Client: A phenylalanine on one of the target's helices is surrounded by side chains from my nanobody. The target is a bacterial polymerase beta nucleotidyltransferase domain-containing protein.

Its sequence is: MPALDLPERHLHTLLALLKTHTPQAQVWAYGSRVNGKSHEGSDLDLVLRNPSNLSQDVPGWIELKQALQDSNLPMMVDVHQWSRLPQAFHANIEAGYVCLQV

The starting nanobody is: EVQLVESGGGLVQAGGSLRLSCAASGFTVSSYFMGWYRQAPGKQRVVVASILRSGYPAYPDSVKGRFTISRDNAKNTVYLQMNSLKPEDTAVYYCAKPDSGNIHPSHWGQGTQVTVSS

Predicted starting complex, target first:
Amino acid sequence: MPALDLPERHLHTLLALLKTHTPQAQVWAYGSRVNGKSHEGSDLDLVLRNPSNLSQDVPGWIELKQALQDSNLPMMVDVHQWSRLPQAFHANIEAGYVCLQV
Amino acid sequence: EVQLVESGGGLVQAGGSLRLSCAASGFTVSSYFMGWYRQAPGKQRVVVASILRSGYPAYPDSVKGRFTISRDNAKNTVYLQMNSLKPEDTAVYYCAKPDSGNIHPSHWGQGTQVTVSS
Repeated sequence: MPALDLPERHLHTLLALLKTHTPQAQVWAYGSRVNGKSHEGSDLDLVLRNPSNLSQDVPGWIELKQALQDSNLPMMVDVHQWSRLPQAFHANIEAGYVCLQV
Repeated sequence: EVQLVESGGGLVQAGGSLRLSCAASGFTVSSYFMGWYRQAPGKQRVVVASILRSGYPAYPDSVKGRFTISRDNAKNTVYLQMNSLKPEDTAVYYCAKPDSGNIHPSHWGQGTQVTVSS
């Protein structure tokens, strides 16, 4: 299983924001911080999945994006809805992710 | 004014390679989801490569492993490297940009013809 390249203090901040703003969402990290190609300035790629219906948006997405932007996290966090990503991204992300929230 | 100008198309033998370029003006390519699409005669326009703002790419199965999307932010240009070309890759290729925060194309280039002979 891949490991997330993110300092533990930032992971704690991130998890708290996810729980506060999108508590019903399944949240996966993917991209360079999961596939071993990251550096300190790399973006953090997240996707929100609605476990009740993967074709539906996760409520609270806008509030989460604002909270992440207002936080002390040092990297840009690029948050997408699973329901809005093109299908080709689903297979790519499924091949290499870390689950942050069930 | 947003402009997208594709180039690099042409006639190539099956198994060959081409590199398409999409020169952008009026916006910064790294701030947007960007995509390459193709339209074969009598067919609908379909996506063949996408790149997220973060640089994360994705491809449909029909071209995965053969096509690579990339960008050069200093030149404000998006590329499509096409390897192991097949006759079924023959199409007009377009790059496209959505509105901010969207993934659905709203601005298109003029297209560049790619013809792959057997």

Consultant: That is target F89, numbering each chain sequentially, with no antibody scheme. Binder F33 in the CDR1 loop touches it, as do S50, L52, Y56 and A58 in CDR2. All structures and binding effects here are computed by a model, and none is measured.

Client: Binder P57 in CDR2 makes a backbone hydrogen bond to target N92. Does P57T impair binding?

Consultant: No, predicted binding stays about the same, so the starting design remains the incumbent, our best so far. Threonine keeps the bond, presumably because it needs only the main chain. Binder I103 also picks up a contact with target R84.

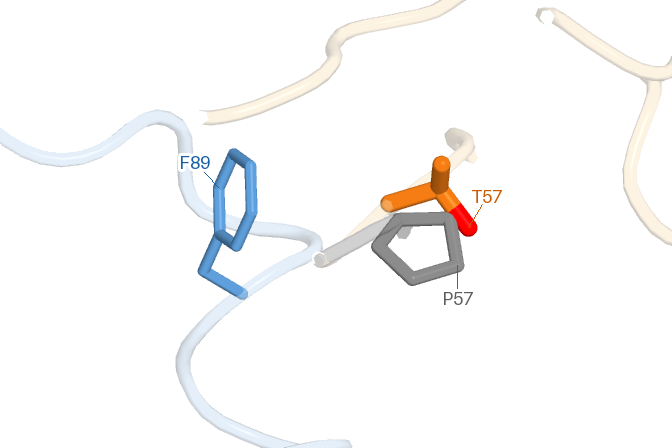
P57T near target F89, with the old side chain gray, the new one orange and target residues blue. Throughout, dashed lines are the polar contacts of just the one model drawn; the text follows the consensus of the predictions, so the two can differ.

Client: Binder Y56 lies against target Y30, G31, F89, N92 and I93, and hydrogen-bonds to the N92 backbone. Does Y56W make it bind better?

Consultant: Yes, predicted binding goes up, and this mutant becomes the incumbent. Tryptophan gives up G31 and the hydrogen bond but keeps the other partners, and its broader ring may cover them better. Elsewhere, binder G101 gains a backbone hydrogen bond to target K65, binder I103 trades target P86 for R84, and binder L52 loses target H80.

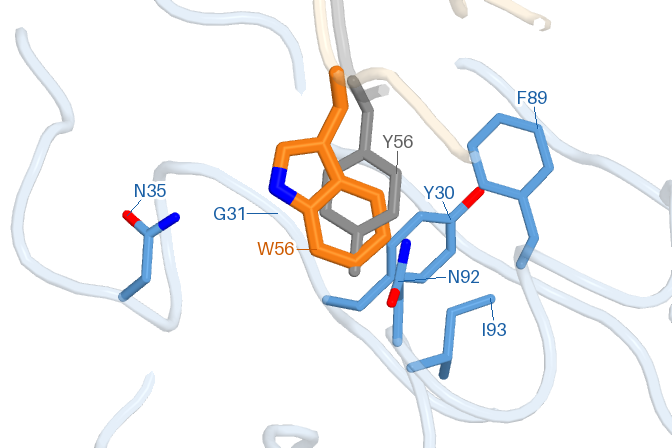
Y56W among target Y30, G31, F89, N92 and I93.

Client: In CDR2, L52 touches target Y30 and F89, A58 touches target A88 and F89, and Y59 grazes target A88. Would L52N, A58L and Y59M together tighten or loosen the grip?

Consultant: Loosen it greatly, the prediction says. No reliable bound arrangement emerges, so there are no new contacts to read. A polar asparagine and a bulkier leucine could each disturb the packing around target F89, but no single mutation can be blamed.

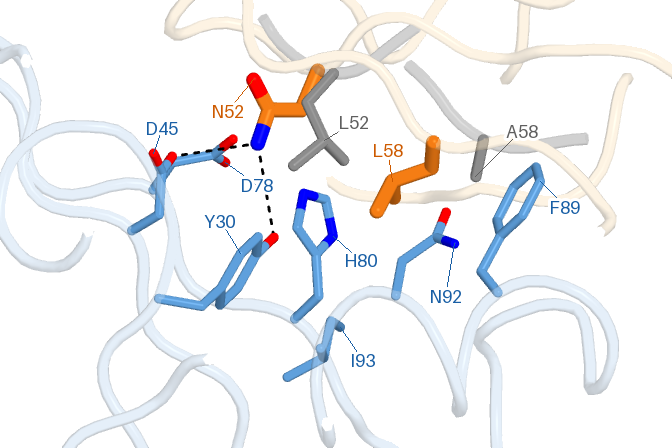
A58L and L52N with target Y30, H80, F89 and N92.

Client: Binder W56 rests on target Y30, F89, N92 and I93. Does binding survive W56V intact?

Consultant: No, it is predicted to weaken sharply, and the model cannot place the nanobody with confidence. Valine is probably too short to span the surface that the ring covers.

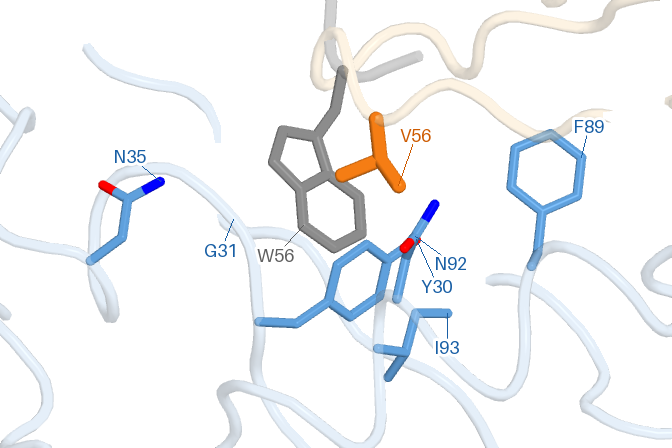
W56V among target Y30, F89, N92 and I93.

Client: Is L52K, replacing the binder leucine against target Y30 and F89, harmful or helpful to the complex?

Consultant: Very harmful in the prediction, with no dependable structure for the complex. Lysine likely brings a charge into an aromatic patch where shedding its water is costly.

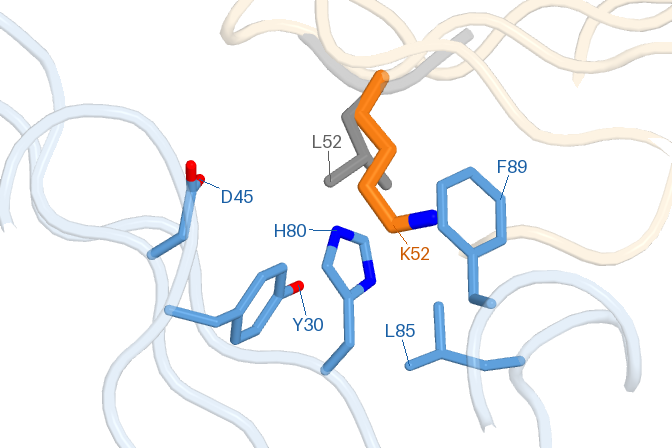
L52K laid onto the earlier design's pose, with target Y30, D45, H80 and F89.

Client: Does L52Y, which offers those same two target rings an aromatic partner, impair binding?

Consultant: Yes, predicted binding is badly impaired, and the docking is again uncertain. The space may suit leucine's size and shape too closely to admit a long, rigid ring with a polar tip.

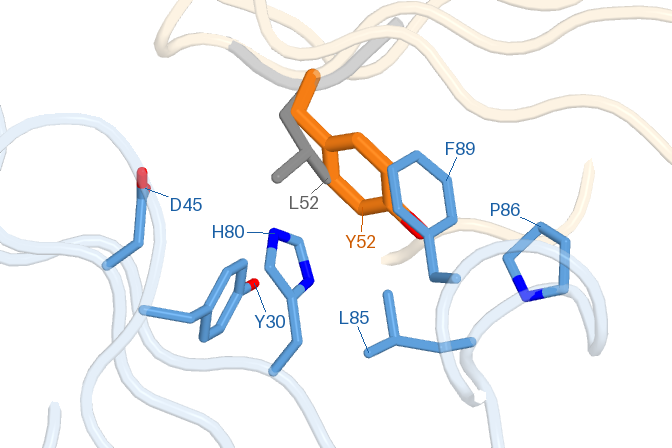
L52Y laid onto the earlier design's pose, with target Y30, H80, L85 and F89.

Client: Back to binder W56, over target Y30, F89, N92 and I93. Does W56L improve binding?

Consultant: No, it is expected to bind far worse, and no convincing pose appears. Taken with valine, this suggests that hydrophobicity alone is insufficient here and a broad, flat ring matters.

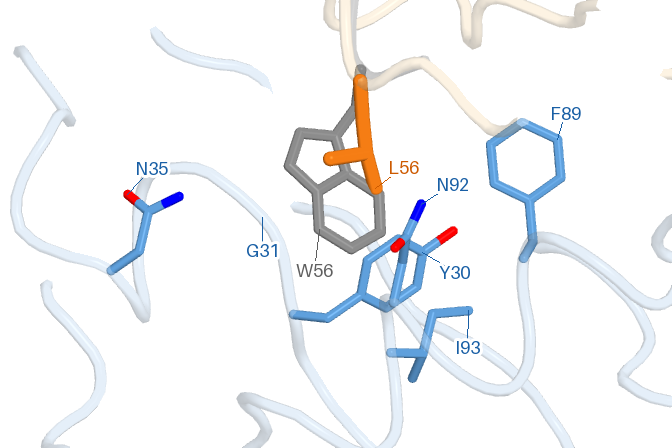
W56L among target Y30, F89, N92 and I93.

Client: Binder F33 touches target P86 and F89, and binder L52 touches target Y30 and F89. Binder S54 in CDR2 sits against target D43 and hydrogen-bonds to D45. Would F33L, L52M and S54W tighten or loosen the grip?

Consultant: Loosen it severely, by the computation, leaving the binding geometry unresolved. Removing a ring beside target F89 and crowding the aspartates are both plausible causes, but this mutant cannot separate its mutations.

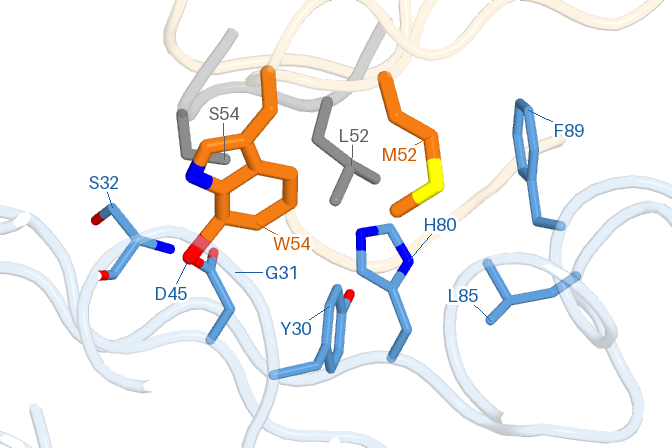
L52M and S54W with target Y30, D45, H80 and F89.

Client: In CDR3, I103 leans on target R84 and L85. Does binding survive I103V?

Consultant: Yes, and predicted binding improves greatly, so the incumbent now carries Y56W and I103V. Valine keeps both partners and adds target H80, while binder G101 loses its bond to target K65. Being one carbon smaller may let valine settle closer, though the contacts only partly explain so large a gain.

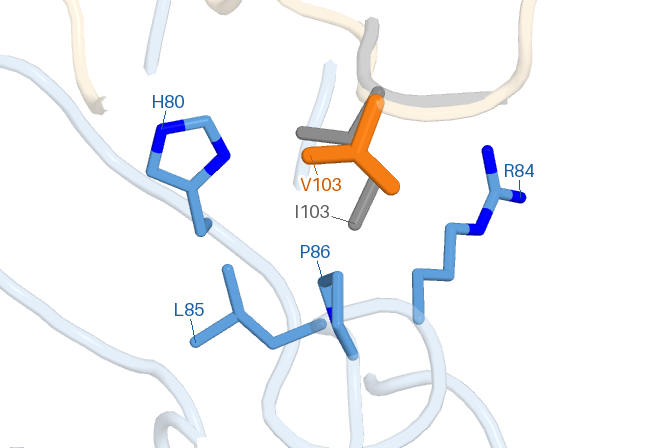
I103V with target H80, R84, L85 and P86.

Client: Binder W56 still covers target Y30, F89, N92 and I93. With V103 in place, is the reversal W56Y harmful or helpful?

Consultant: Harmful, by a large predicted margin, so tryptophan stays. Tyrosine regains target G31 and the hydrogen bond to the N92 backbone, and binder L52 regains target H80, but binder V103 loses target L85. The ring at 56 may influence how CDR3 sits, and an added hydrogen bond is no guarantee of improvement.

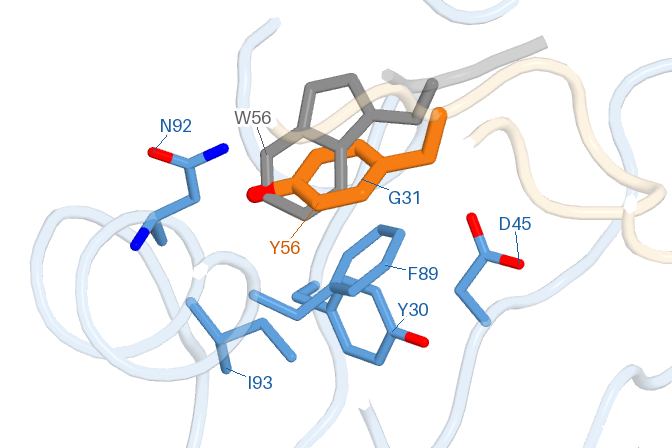
W56Y among target Y30, G31, F89, N92 and I93.

Client: Binder G101 in CDR3 only brushes target W61, K65, V79 and H80. Does G101W impair binding?

Consultant: Yes, modelled binding is impaired. The new ring does meet target W61, and binder S100 gains a backbone hydrogen bond to target K65, but binder P57 loses its bond to target N92. Making room for tryptophan may shift the nanobody at CDR2's expense.

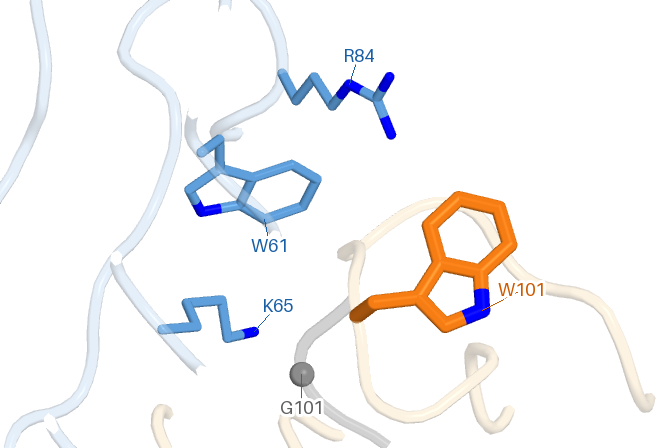
G101W with target W61, K65 and R84.

Client: Binder S54 touches target D43 and hydrogen-bonds to D45. Does S54F alone make for better binding?

Consultant: No, predicted binding is far worse, with no trustworthy placement on the target. Phenylalanine removes the hydroxyl and puts a large nonpolar group beside two carboxylates, which probably prefer a small polar neighbor.

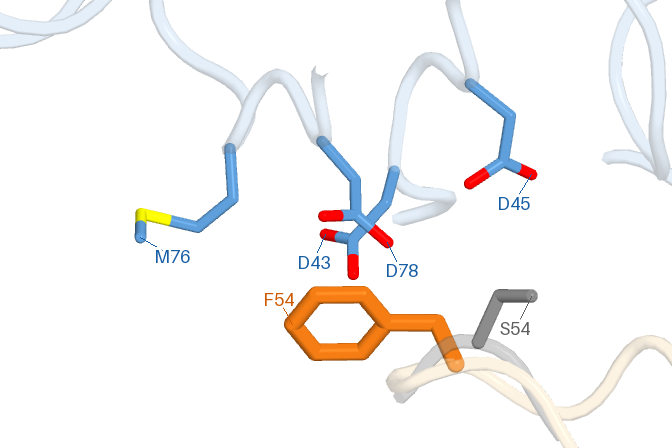
S54F with target D43, D45, M76 and D78.

Client: Binder A58 nestles against target A88 and F89. Would A58W tighten or loosen the grip?

Consultant: It is predicted to loosen it a great deal, and the model settles on no clear complex. Alanine's methyl likely fills what little room there is against that helix.

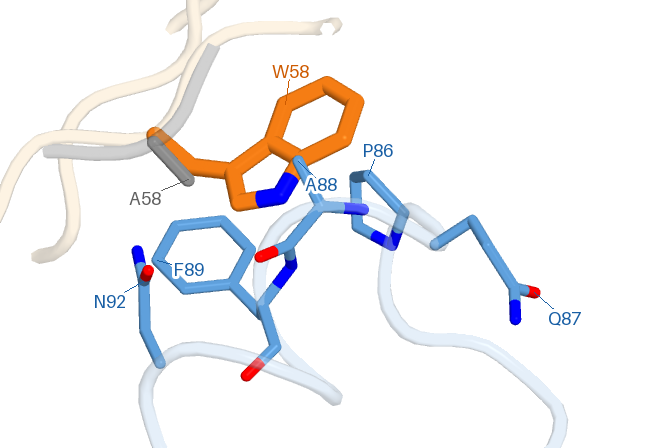
A58W laid onto the earlier design's pose, with target P86, A88, F89 and N92.

Client: Binder R53 in CDR2 forms a salt bridge with target D43 and lies along M76 and D78. Does binding survive R53K intact?

Consultant: No, it weakens in the prediction. Lysine forms a salt bridge with target D78 but leaves D43 and M76, while binder L52 gains target H80. Charge alone seems insufficient, perhaps because arginine's longer, broader side chain reaches across the whole patch.

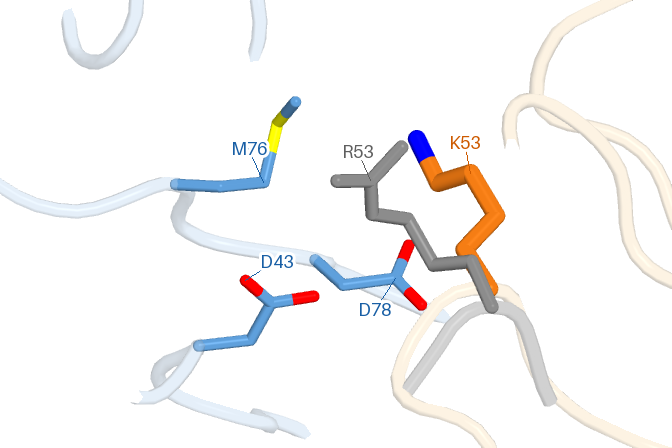
R53K with target D43, M76 and D78.

Client: Binder W56 contacts target Y30, F89, N92 and I93, binder P57 bonds to target N92 through its backbone, and H104 in CDR3 skims target R84. Is combining W56Y, P57T and H104E harmful or helpful?

Consultant: Helpful, as predicted, and this mutant becomes the incumbent, retaining V103. Y56 keeps tryptophan's partners, adds target G31 and hydrogen-bonds to the backbones of target N92 and I93. T57 preserves its backbone bond, and E104 has no lasting contact with the target.

On earlier backgrounds, W56Y alone is far worse and P57T alone is neutral, so context evidently matters. Glutamate might attract target R84 from a distance, but H104E never appears alone, and the contacts do not settle the credit.

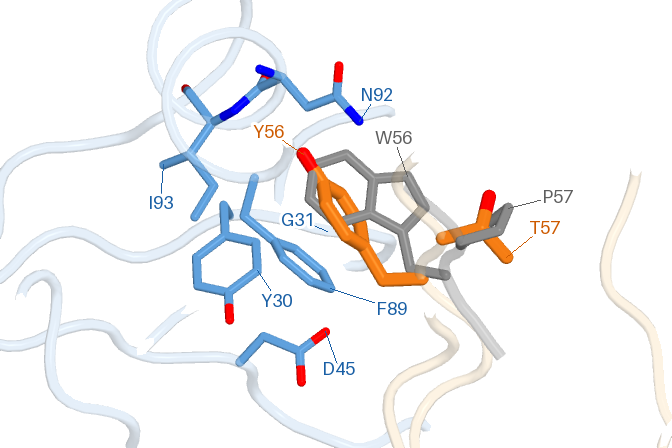
W56Y and P57T with target Y30, G31, F89, N92 and I93.

Client: Binder Y56 now has those contacts, L52 touches target Y30 and F89, and binder S54 meets target D43 and D45. Do L52M, S54N and Y56S together impair binding?

Consultant: Yes, computed binding falls steeply. M52 keeps its partners and adds target L85, and N54 holds the bond to target D45 but leaves D43. S56 scarcely reaches target F89, and binder R53 loses its packing against target D78. Losing the ring is a likely cause, given valine and leucine at 56, but the other mutations may contribute.

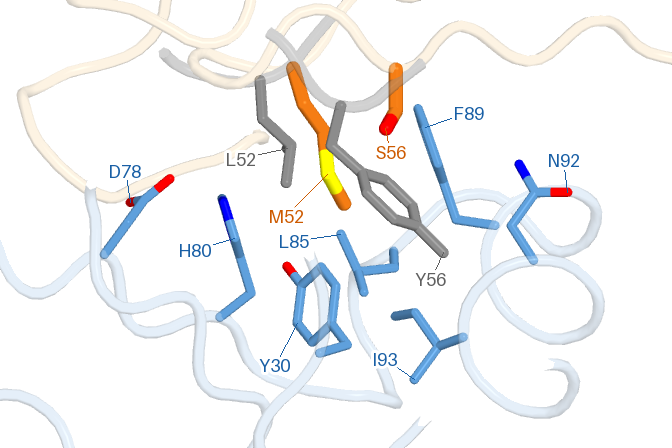
Y56S and L52M with target Y30, L85, F89, N92 and I93.

Client: Binder Y56 lies on target Y30, G31, F89, N92 and I93, bonding to the backbones of the latter two. Does Y56F make it bind better?

Consultant: No, predicted binding stays about the same, and the incumbent keeps tyrosine. Phenylalanine retains the packing without the hydrogen bonds, which suggests the ring does most of the work.

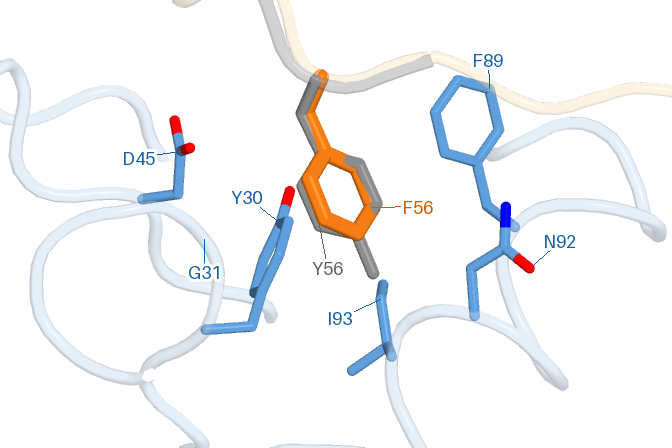
Y56F among target Y30, G31, F89, N92 and I93.

Client: Which design ranks best overall?

Consultant: The one that differs from the start by P57T, I103V and H104E. Its predicted binding is far better than the start's, and its interface is modelled with confidence.

Its sequence is: EVQLVESGGGLVQAGGSLRLSCAASGFTVSSYFMGWYRQAPGKQRVVVASILRSGYTAYPDSVKGRFTISRDNAKNTVYLQMNSLKPEDTAVYYCAKPDSGNVEPSHWGQGTQVTVSS

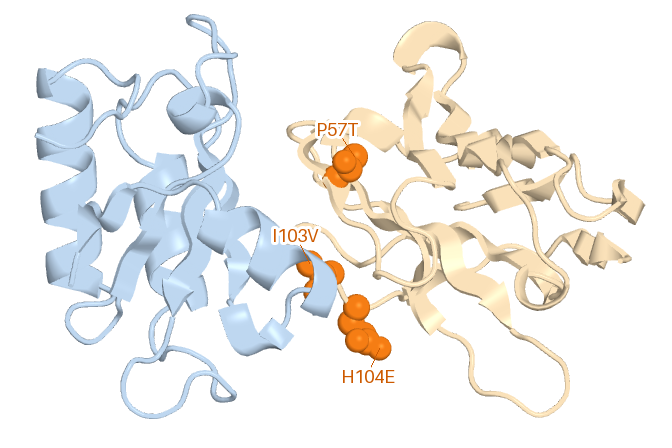
The whole final complex, with the target pale blue, the binder pale orange and the side chains changed by P57T, I103V and H104E as orange spheres.

Client: So what does this target want from a binder?

Consultant: The predictions favor a close fit around target F89 and Y30, supplied mainly by CDR2 with binder F33 alongside. They favor an aromatic ring at binder 56, where the choice of tryptophan or tyrosine depends on the surrounding sequence, and phenylalanine matches tyrosine in the best design. Leucine suits binder 52, and a small alanine suits 58. Facing target D43, D45 and D78, they prefer arginine at binder 53 and serine at 54. In CDR3 they favor glycine at 101 and valine at 103, the latter against target H80, R84 and L85. Binder T57 and E104 are supported as gains only together with Y56.

They disfavor a nonaromatic residue at binder 56, lysine or tyrosine at 52, lysine at 53, and large rings at 54, 58 or 101.